Designing a nanobody against bacterial thioredoxin

The target was bacterial thioredoxin: MAVQHINDDEYDKLVKEGKPLVVDFWAPWCGPCRMIGPIFEEISNTLGDKVTFAKINVDENQKAASQNGVTSIPSIIFFKDGKRIDTLIGAVPKPMLEQKIKAVFAIQ

The starting nanobody, numbered sequentially along its chain, was: QVQLVESGGGLVQPRGSLRLSCAASGFTVGKYFMSWYRQAPGKEREMVSTIFGKKGFTNYSDSVKGRFTISRDNAKNTVYLHMNSLKPEDTAVYYCNAGGYPENPWGQGTQVTVSS

Here is the predicted structure of the unmutated complex.
């Protein structure tokens, strides 16, 4: 449905739930992050019933980024069964991001 | 115009120490993921250390944990890599990078050579 705006504690809970989860690591000062945000939201409206969409502001919530070895933003990190299964770094067009999400989680 | 200038490399004996500097212009180091990478001859460029966030969270590759320390000075707009207990395996060109900055250029790097 909608993209969840989460903190580090909520991040931990979502990962532990083990369901398909995609997290956008971003910051307000990051230009490419601002381009990705609307695209991420649009995709959540079509795939949100199959995948949990969340975004985490790394300026305010630094533990999740540190734990995942994030060295650049935007970083879109994919989780299933409590484990990181893939990472996409940088801004990409909507079709590319949507196809990546479908491929990672085997969605038709 | 954005520029990252690395300095402080040199020839050092094993178990020696060096401090690398990365001077930034055209942007504020405190607003980005500031990272050190290194590339040895014939190898891929690999991440060494990162500092980010208002509080300066740090991360290190396993190969340098406990020996290297990343820091930054926001007033001087500079990031440092303090390298201790150096080994011949640390020989590489060291590069600074700003994660999250568009069209992020890599500088020429600074050579670190640890004699064997």
């Amino acid at each position: 449905m909608a993209v969840q705006h989460i903190n580090d504690d909520e991040y931990d809970k979502l990962v532990k739930e083990g369901k398909p989860l995609v997290v956008d690591f971003w910051a307000p000062w990051c230009g490419p992050c601002r381009m990705i945000g609307p695209i991420f939201e649009e995709i959540s409206n079509t795939l949100g019933d199959k995948v949990t969409f969340a975004k985490i502001n790394v300026d305010e919530n630094q533990k999740a980024a540190s734990q995942n070895g994030v060295t650049s933003i935007p970083s879109i990190i994919f989780f299933k069964d409590g484990k990181r299964i893939d990472t996409l770094i940088g801004a990409v067009p909507k079709p590319m991001l949507e196809q990546k999400i479908k491929a990672v989680f085997a969605i038709q | 115009q954005v520029q990252l200038v690395e300095s402080g490399g040199g020839l050092v004996q094993p178990r020696g120490s060096l401090r690398l500097s990365c001077a930034a212009s055209g942007f504020t180091v405190g607003k980005y993921f500031m990272s050190w990478y290194r590339q040895a001859p014939g190898k891929e460029r690999e991440m060494v250390s990162t500092i980010f966030g208002k509080k300066g969270f740090t991360n290190y590759s396993d190969s340098v944990k406990g020996r290297f320390t990343i820091s930054r000075d926001n007033a001087k707009n500079t990031v440092y890599l303090h390298m201790n207990s150096l080994k011949p395996e640390d020989t590489a060109v060291y590069y600074c990078n700003a994660g999250g900055y568009p069209e992020n250029p890599w500088g020429q790097g600074t050579q670190v050579t640890v004699s064997s």

All structures here were computed, and every effect on binding was estimated from those models rather than measured.

The first variant, F33W/K54F/F57H, was predicted to diminish binding. It enlarged the aromatic ring at position 33 in the nanobody's CDR1 loop, and in CDR2 it replaced a positive charge with a hydrophobic ring and a phenylalanine with a more polar histidine. Neither this variant nor the starting design had a reliable placement on thioredoxin, so contacts could not explain the difference. The starting design remained the reference, the best design so far and the base for further substitutions.

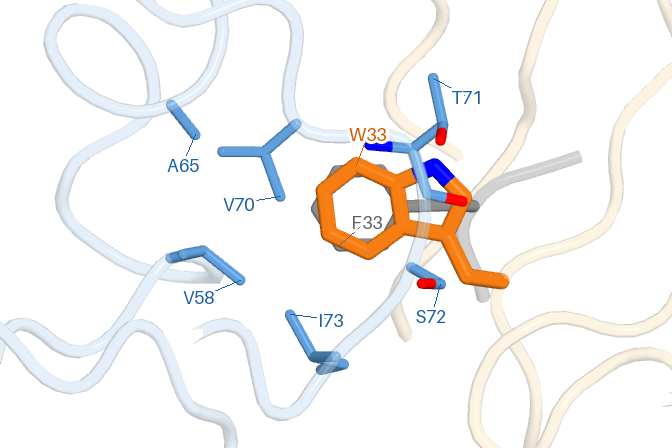
F33W, with the old side chain in gray and the new one in orange, near target residues including Val58, Val70 and Ile73 in blue. Dashes in these pictures mark polar contacts in a single prediction; the text counts only contacts that most of the models share.

F33A/T50M also lowered predicted binding. Position 33 was cut back to a methyl group, while a long, flexible methionine replaced the small, polar Thr50 in CDR2. The pose stayed uncertain, leaving no clear account of either change.

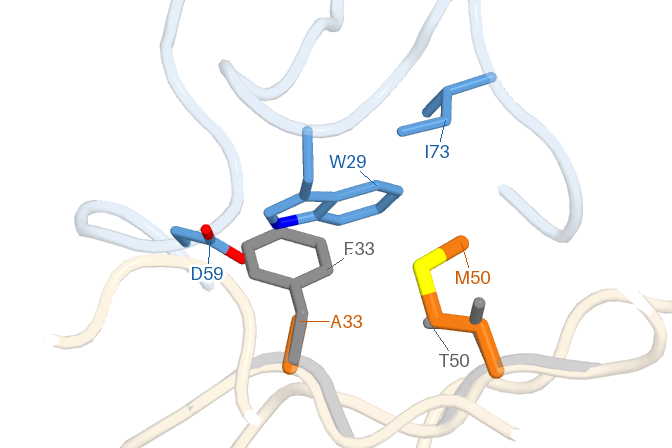
F33A/T50M near target Trp29, Asp59 and Ile73, with the old binder laid onto the new pose.

With F33L/F57Y, binding was again expected to weaken. These were milder changes: leucine kept position 33 hydrophobic without a ring, and tyrosine added only a hydroxyl at position 57. The model offered no dependable contacts to show which one mattered.

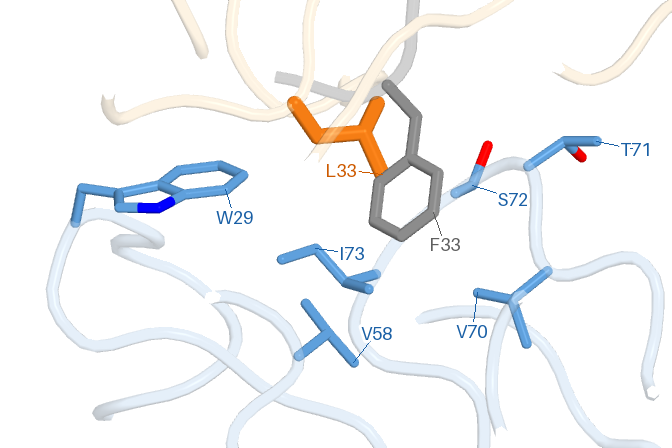
F33L among target residues including Trp29, Val58, Val70 and Ile73.

Next came F33Y/T50Y/F57L, which was predicted to diminish binding. It put tyrosines in both CDR1 and CDR2 and took the ring away from position 57. Tyrosine is common in antibody interfaces because it can both pack and hydrogen bond, but adding it here did not settle the nanobody onto a site.

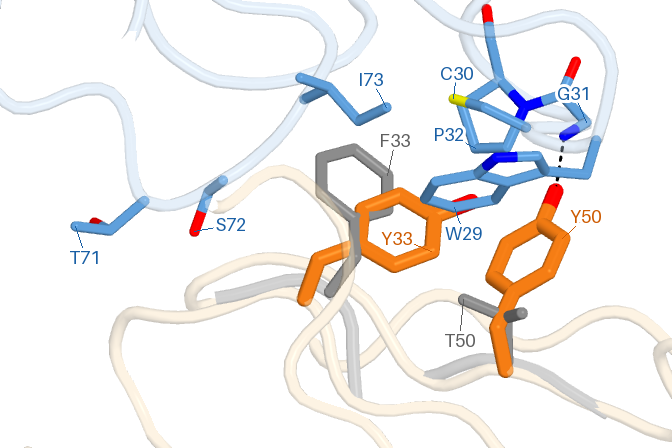
F33Y/T50Y near target Trp29, Pro32, Thr71 and Ile73, with the old binder overlaid on the new pose.

The CDR2 pair F52D/K55I reduced computed binding too. A hydrophobic ring became a short acid and a lysine became a branched hydrophobe, both shifting the loop toward negative charge. Without a trustworthy pose, the effects of charge and shape could not be separated.

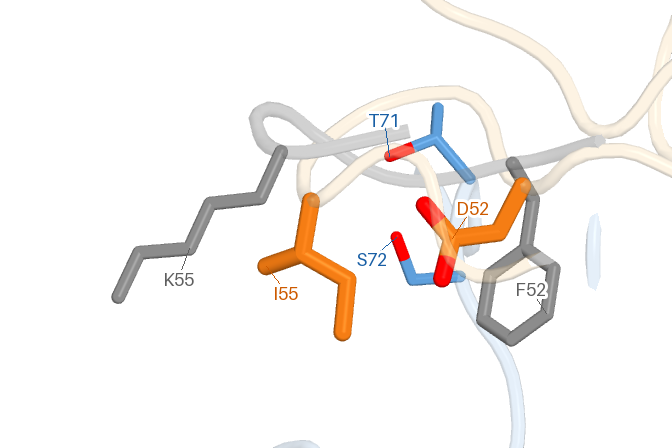
F52D/K55I near target Thr71 and Ser72, with the old binder superimposed on the new pose.

K55S, made alone, was predicted to diminish binding. This suggested that the length or positive charge of the nanobody's Lys55 was useful, although the models were too uncertain to identify a partner for it.

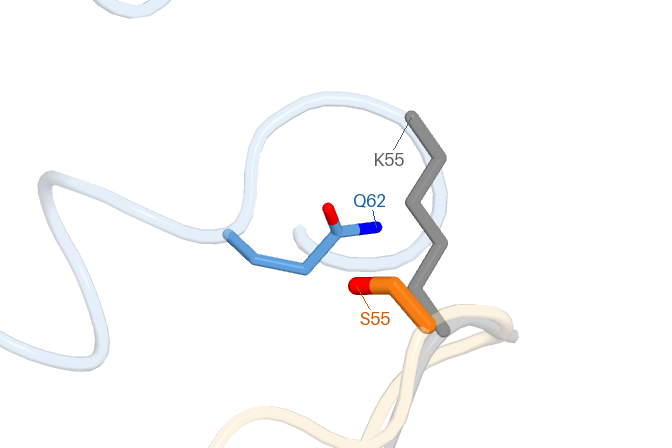
K55S beside target Gln62.

For K31S/F33Y/G99L, the prediction was once more a loss of binding. The variant removed a charge and added a ring hydroxyl in CDR1, and placed a bulky leucine at a flexible glycine in CDR3. Its position on the target was unresolved, and the starting design stayed the reference.

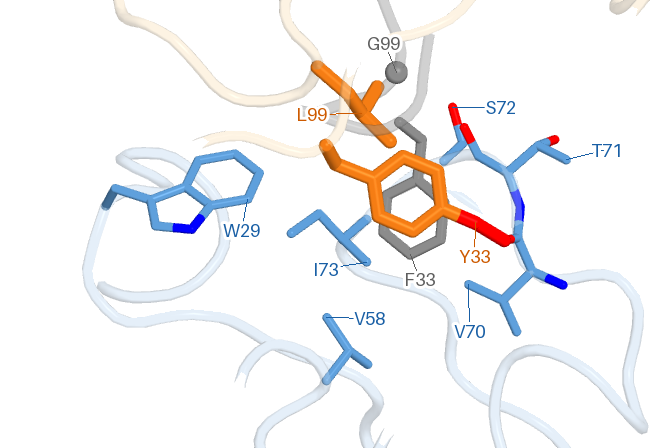
F33Y/G99L with target residues including Trp29, Val58, Thr71 and Ile73.

Y32T/F52Y was predicted to boost binding, and the nanobody now took up a credible pose. In CDR2, Tyr52 rested against target Val58 and hydrogen bonded to the backbone of target Gln62. In CDR1, Thr32 only grazed target Trp29. The new hydroxyl at position 52 may have helped fix the loop in place, though removing the large ring at position 32 could also have contributed. Both substitutions were carried forward in the new reference.

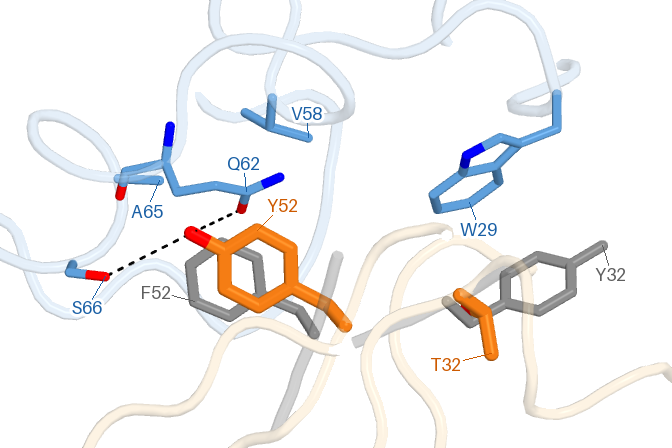
Y32T/F52Y with target Trp29, Val58, Gln62, Ala65 and Ser66.

On that background, K54R gave a large boost in predicted binding. Lys54 in CDR2 had only brushed target Asp59. Arg54 lay against that residue, hydrogen bonded to it through its own backbone, and formed salt bridges with both Asp59 and Glu60 of the target. Its neighbors joined in: the nanobody's Lys55 gained a salt bridge to Glu60 and Phe57 settled against the same residue, although Tyr52 lost its packing with target Val58.

Lysine and arginine carry the same charge, so the gain probably came from geometry. Arginine ends in a broad, flat guanidinium group that is well suited to engaging adjacent acids. This variant became the reference.

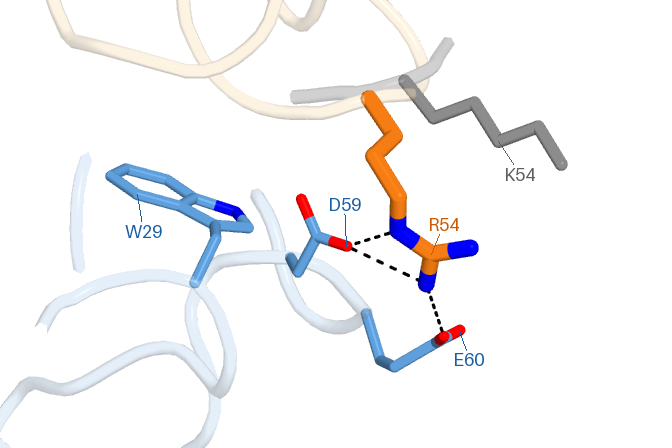
K54R with target Trp29, Asp59 and Glu60.

Y52F/K55G was predicted to diminish binding sharply. In the reference, Tyr52 hydrogen bonded to target Ser66 and the backbone of Gln62, while Lys55 paired with target Glu60. The variant removed both the hydroxyl and the charged side chain, and the pose became unreliable. Losing these polar links was a likely cause, perhaps compounded by glycine loosening the loop, but the share of each substitution was unknown.

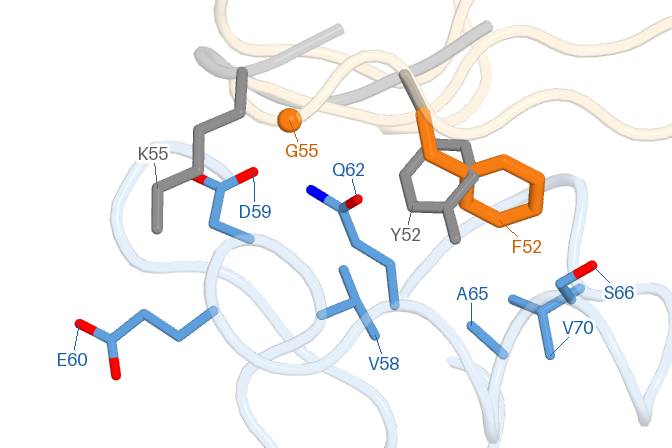
Y52F/K55G with target residues including Val58, Glu60, Gln62 and Ser66.

After F33I/R54K, modelled binding likewise fell far below the reference. The nanobody's Phe33 had nestled against a largely hydrophobic patch of target Trp29, Val58, Val70, Thr71 and Ile73, and Arg54 had held target Asp59 and Glu60. The variant no longer had a well-defined placement. Undoing the arginine substitution could have accounted for much of the drop, so it remained unclear whether isoleucine could stand in for the flat ring.

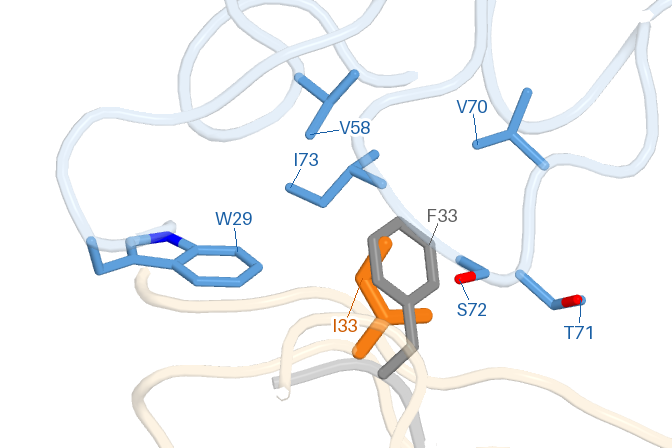
F33I with target Trp29, Val58 and the stretch from Val70 to Ile73.

S35N/E103D raised predicted binding and became the reference. Ser35 in CDR1 had scarcely reached target Thr71, whereas the longer Asn35 packed against it and hydrogen bonded to its backbone. The nanobody's Tyr52 also regained its contact with target Val58. Position 103 in CDR3 made no lasting contact as either glutamate or aspartate. An amide is a good partner for exposed backbone in a loop, which offered a plausible explanation, but neither substitution was tested alone.

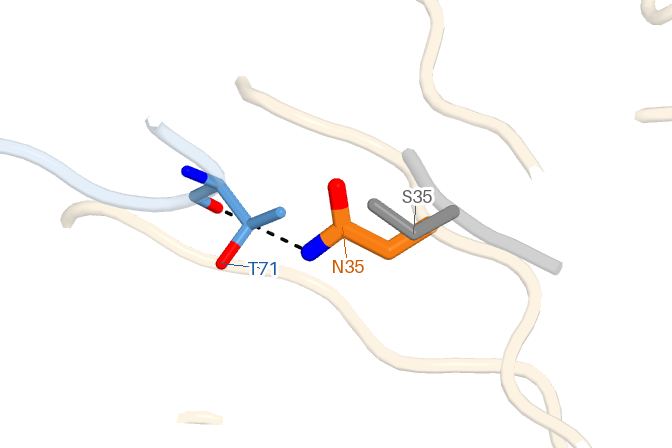
S35N beside target Thr71.

K31L left predicted binding essentially unchanged. Lysine and leucine at this CDR1 position both leaned on target Trp29, possibly because the hydrocarbon stem of lysine can cover an indole ring much as leucine does. A new contact between the nanobody's Pro102 and target Pro32 brought no clear benefit, and the reference kept Lys31.

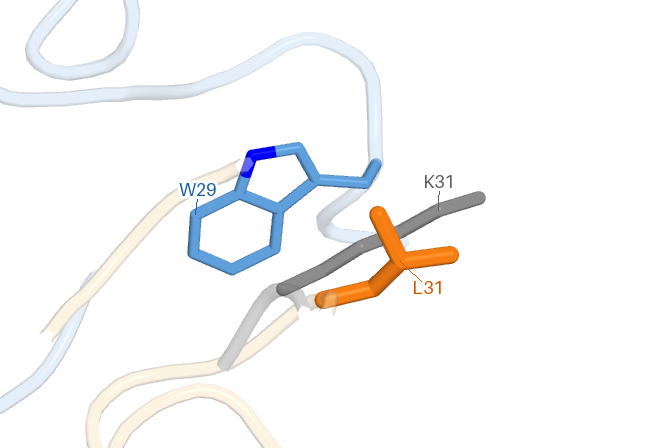
K31L beside target Trp29.

The combination K31L/Y101R/N104L was predicted to boost binding. Leu31 again took over the lysine's contact with target Trp29, while CDR3 positions 101 and 104 had no consistent contact with the target before or after. The nanobody's Tyr52 lost its hydrogen bond to the backbone of target Gln62, so the contacts did not explain the gain. Since K31L alone had been neutral, the CDR3 changes presumably contributed, on their own or together with Leu31. All three passed into the reference.

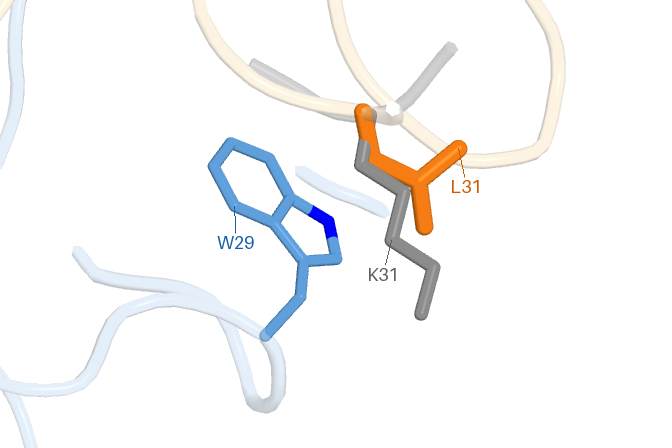
The K31L substitution of K31L/Y101R/N104L, shown with target Trp29.

R54A/K55L caused a steep decline in predicted binding. Arg54 had formed salt bridges with target Asp59 and Glu60, and Lys55 with Glu60, but neither alanine nor leucine kept a steady hold on the target. Nearby, the nanobody's Phe57 came away from Glu60 and Thr58 lost its backbone hydrogen bond to target Gln62. A new hydrogen bond from nanobody Asn59 to target Ser66 did not compensate. The basic pair thus appeared both to match the target's negative charge and to position the rest of CDR2.

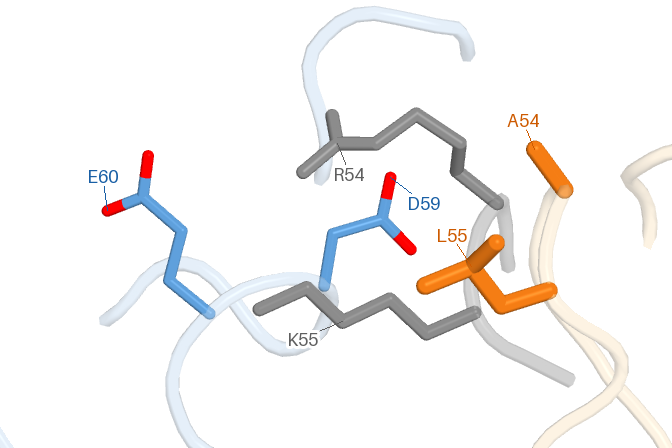
R54A/K55L with target Asp59 and Glu60.

N35S/F57G was predicted to diminish binding greatly. It removed the asparagine that had bonded to the backbone of target Thr71, along with the ring that had lain across target Asp59, Glu60 and Gln62. The nanobody could no longer be placed with confidence. Weakening separate parts of the interface at once probably explained this, though the loss could not be assigned to either substitution.

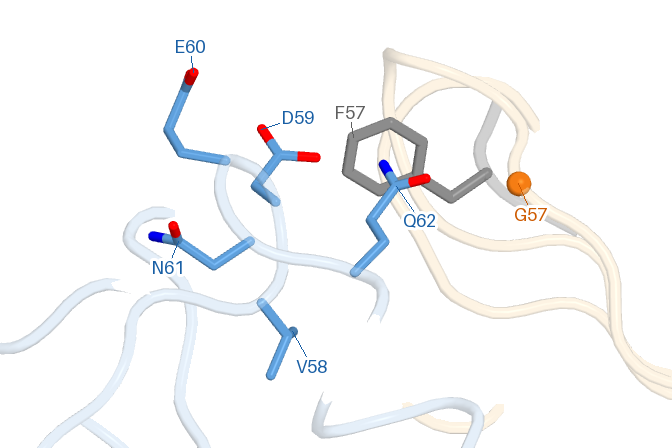
F57G with the target stretch from Val58 to Gln62.

The best design overall was therefore the reference carrying K31L/Y32T/S35N/F52Y/K54R/Y101R/E103D/N104L. It had a confidently modelled interface and was predicted to bind far better than the starting nanobody.

Its sequence was: QVQLVESGGGLVQPRGSLRLSCAASGFTVGLTFMNWYRQAPGKEREMVSTIYGRKGFTNYSDSVKGRFTISRDNAKNTVYLHMNSLKPEDTAVYYCNAGGRPDLPWGQGTQVTVSS

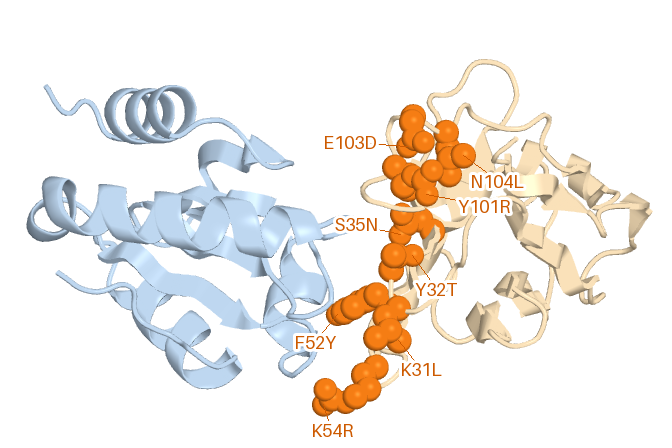
The final complex, with thioredoxin in pale blue, the nanobody in pale orange and the side chains that differ from the start as orange spheres.

Taken together, the predictions favored a binder that met thioredoxin's acidic Asp59 and Glu60 with long, positively charged side chains in CDR2. Arginine at position 54 and lysine at 55 had the most direct support, since single substitutions tested each. Around them, the favored loop used Phe57 to cover target Asp59, Glu60 and Gln62, and Tyr52 to pack against target Val58. Its Thr58 and Asn59 added hydrogen bonds to target Gln62 and Ser66, respectively.

In CDR1, the models favored phenylalanine at position 33 against the hydrophobic patch around target Trp29, Val58, Val70 and Ile73, and asparagine at 35 to reach the backbone of target Thr71, a residue also held by the nanobody's framework Tyr37. Position 31 accepted either lysine or leucine against Trp29. The substituted CDR3 positions made no steady contacts and gave no clear rule.

The predictions argued against neutralizing the basic pair at positions 54 and 55, or returning Arg54 to lysine. They also discouraged replacing Phe33 or Phe57, removing the hydroxyl from Tyr52 and shortening Asn35, though less certainly, because those changes always came with other substitutions.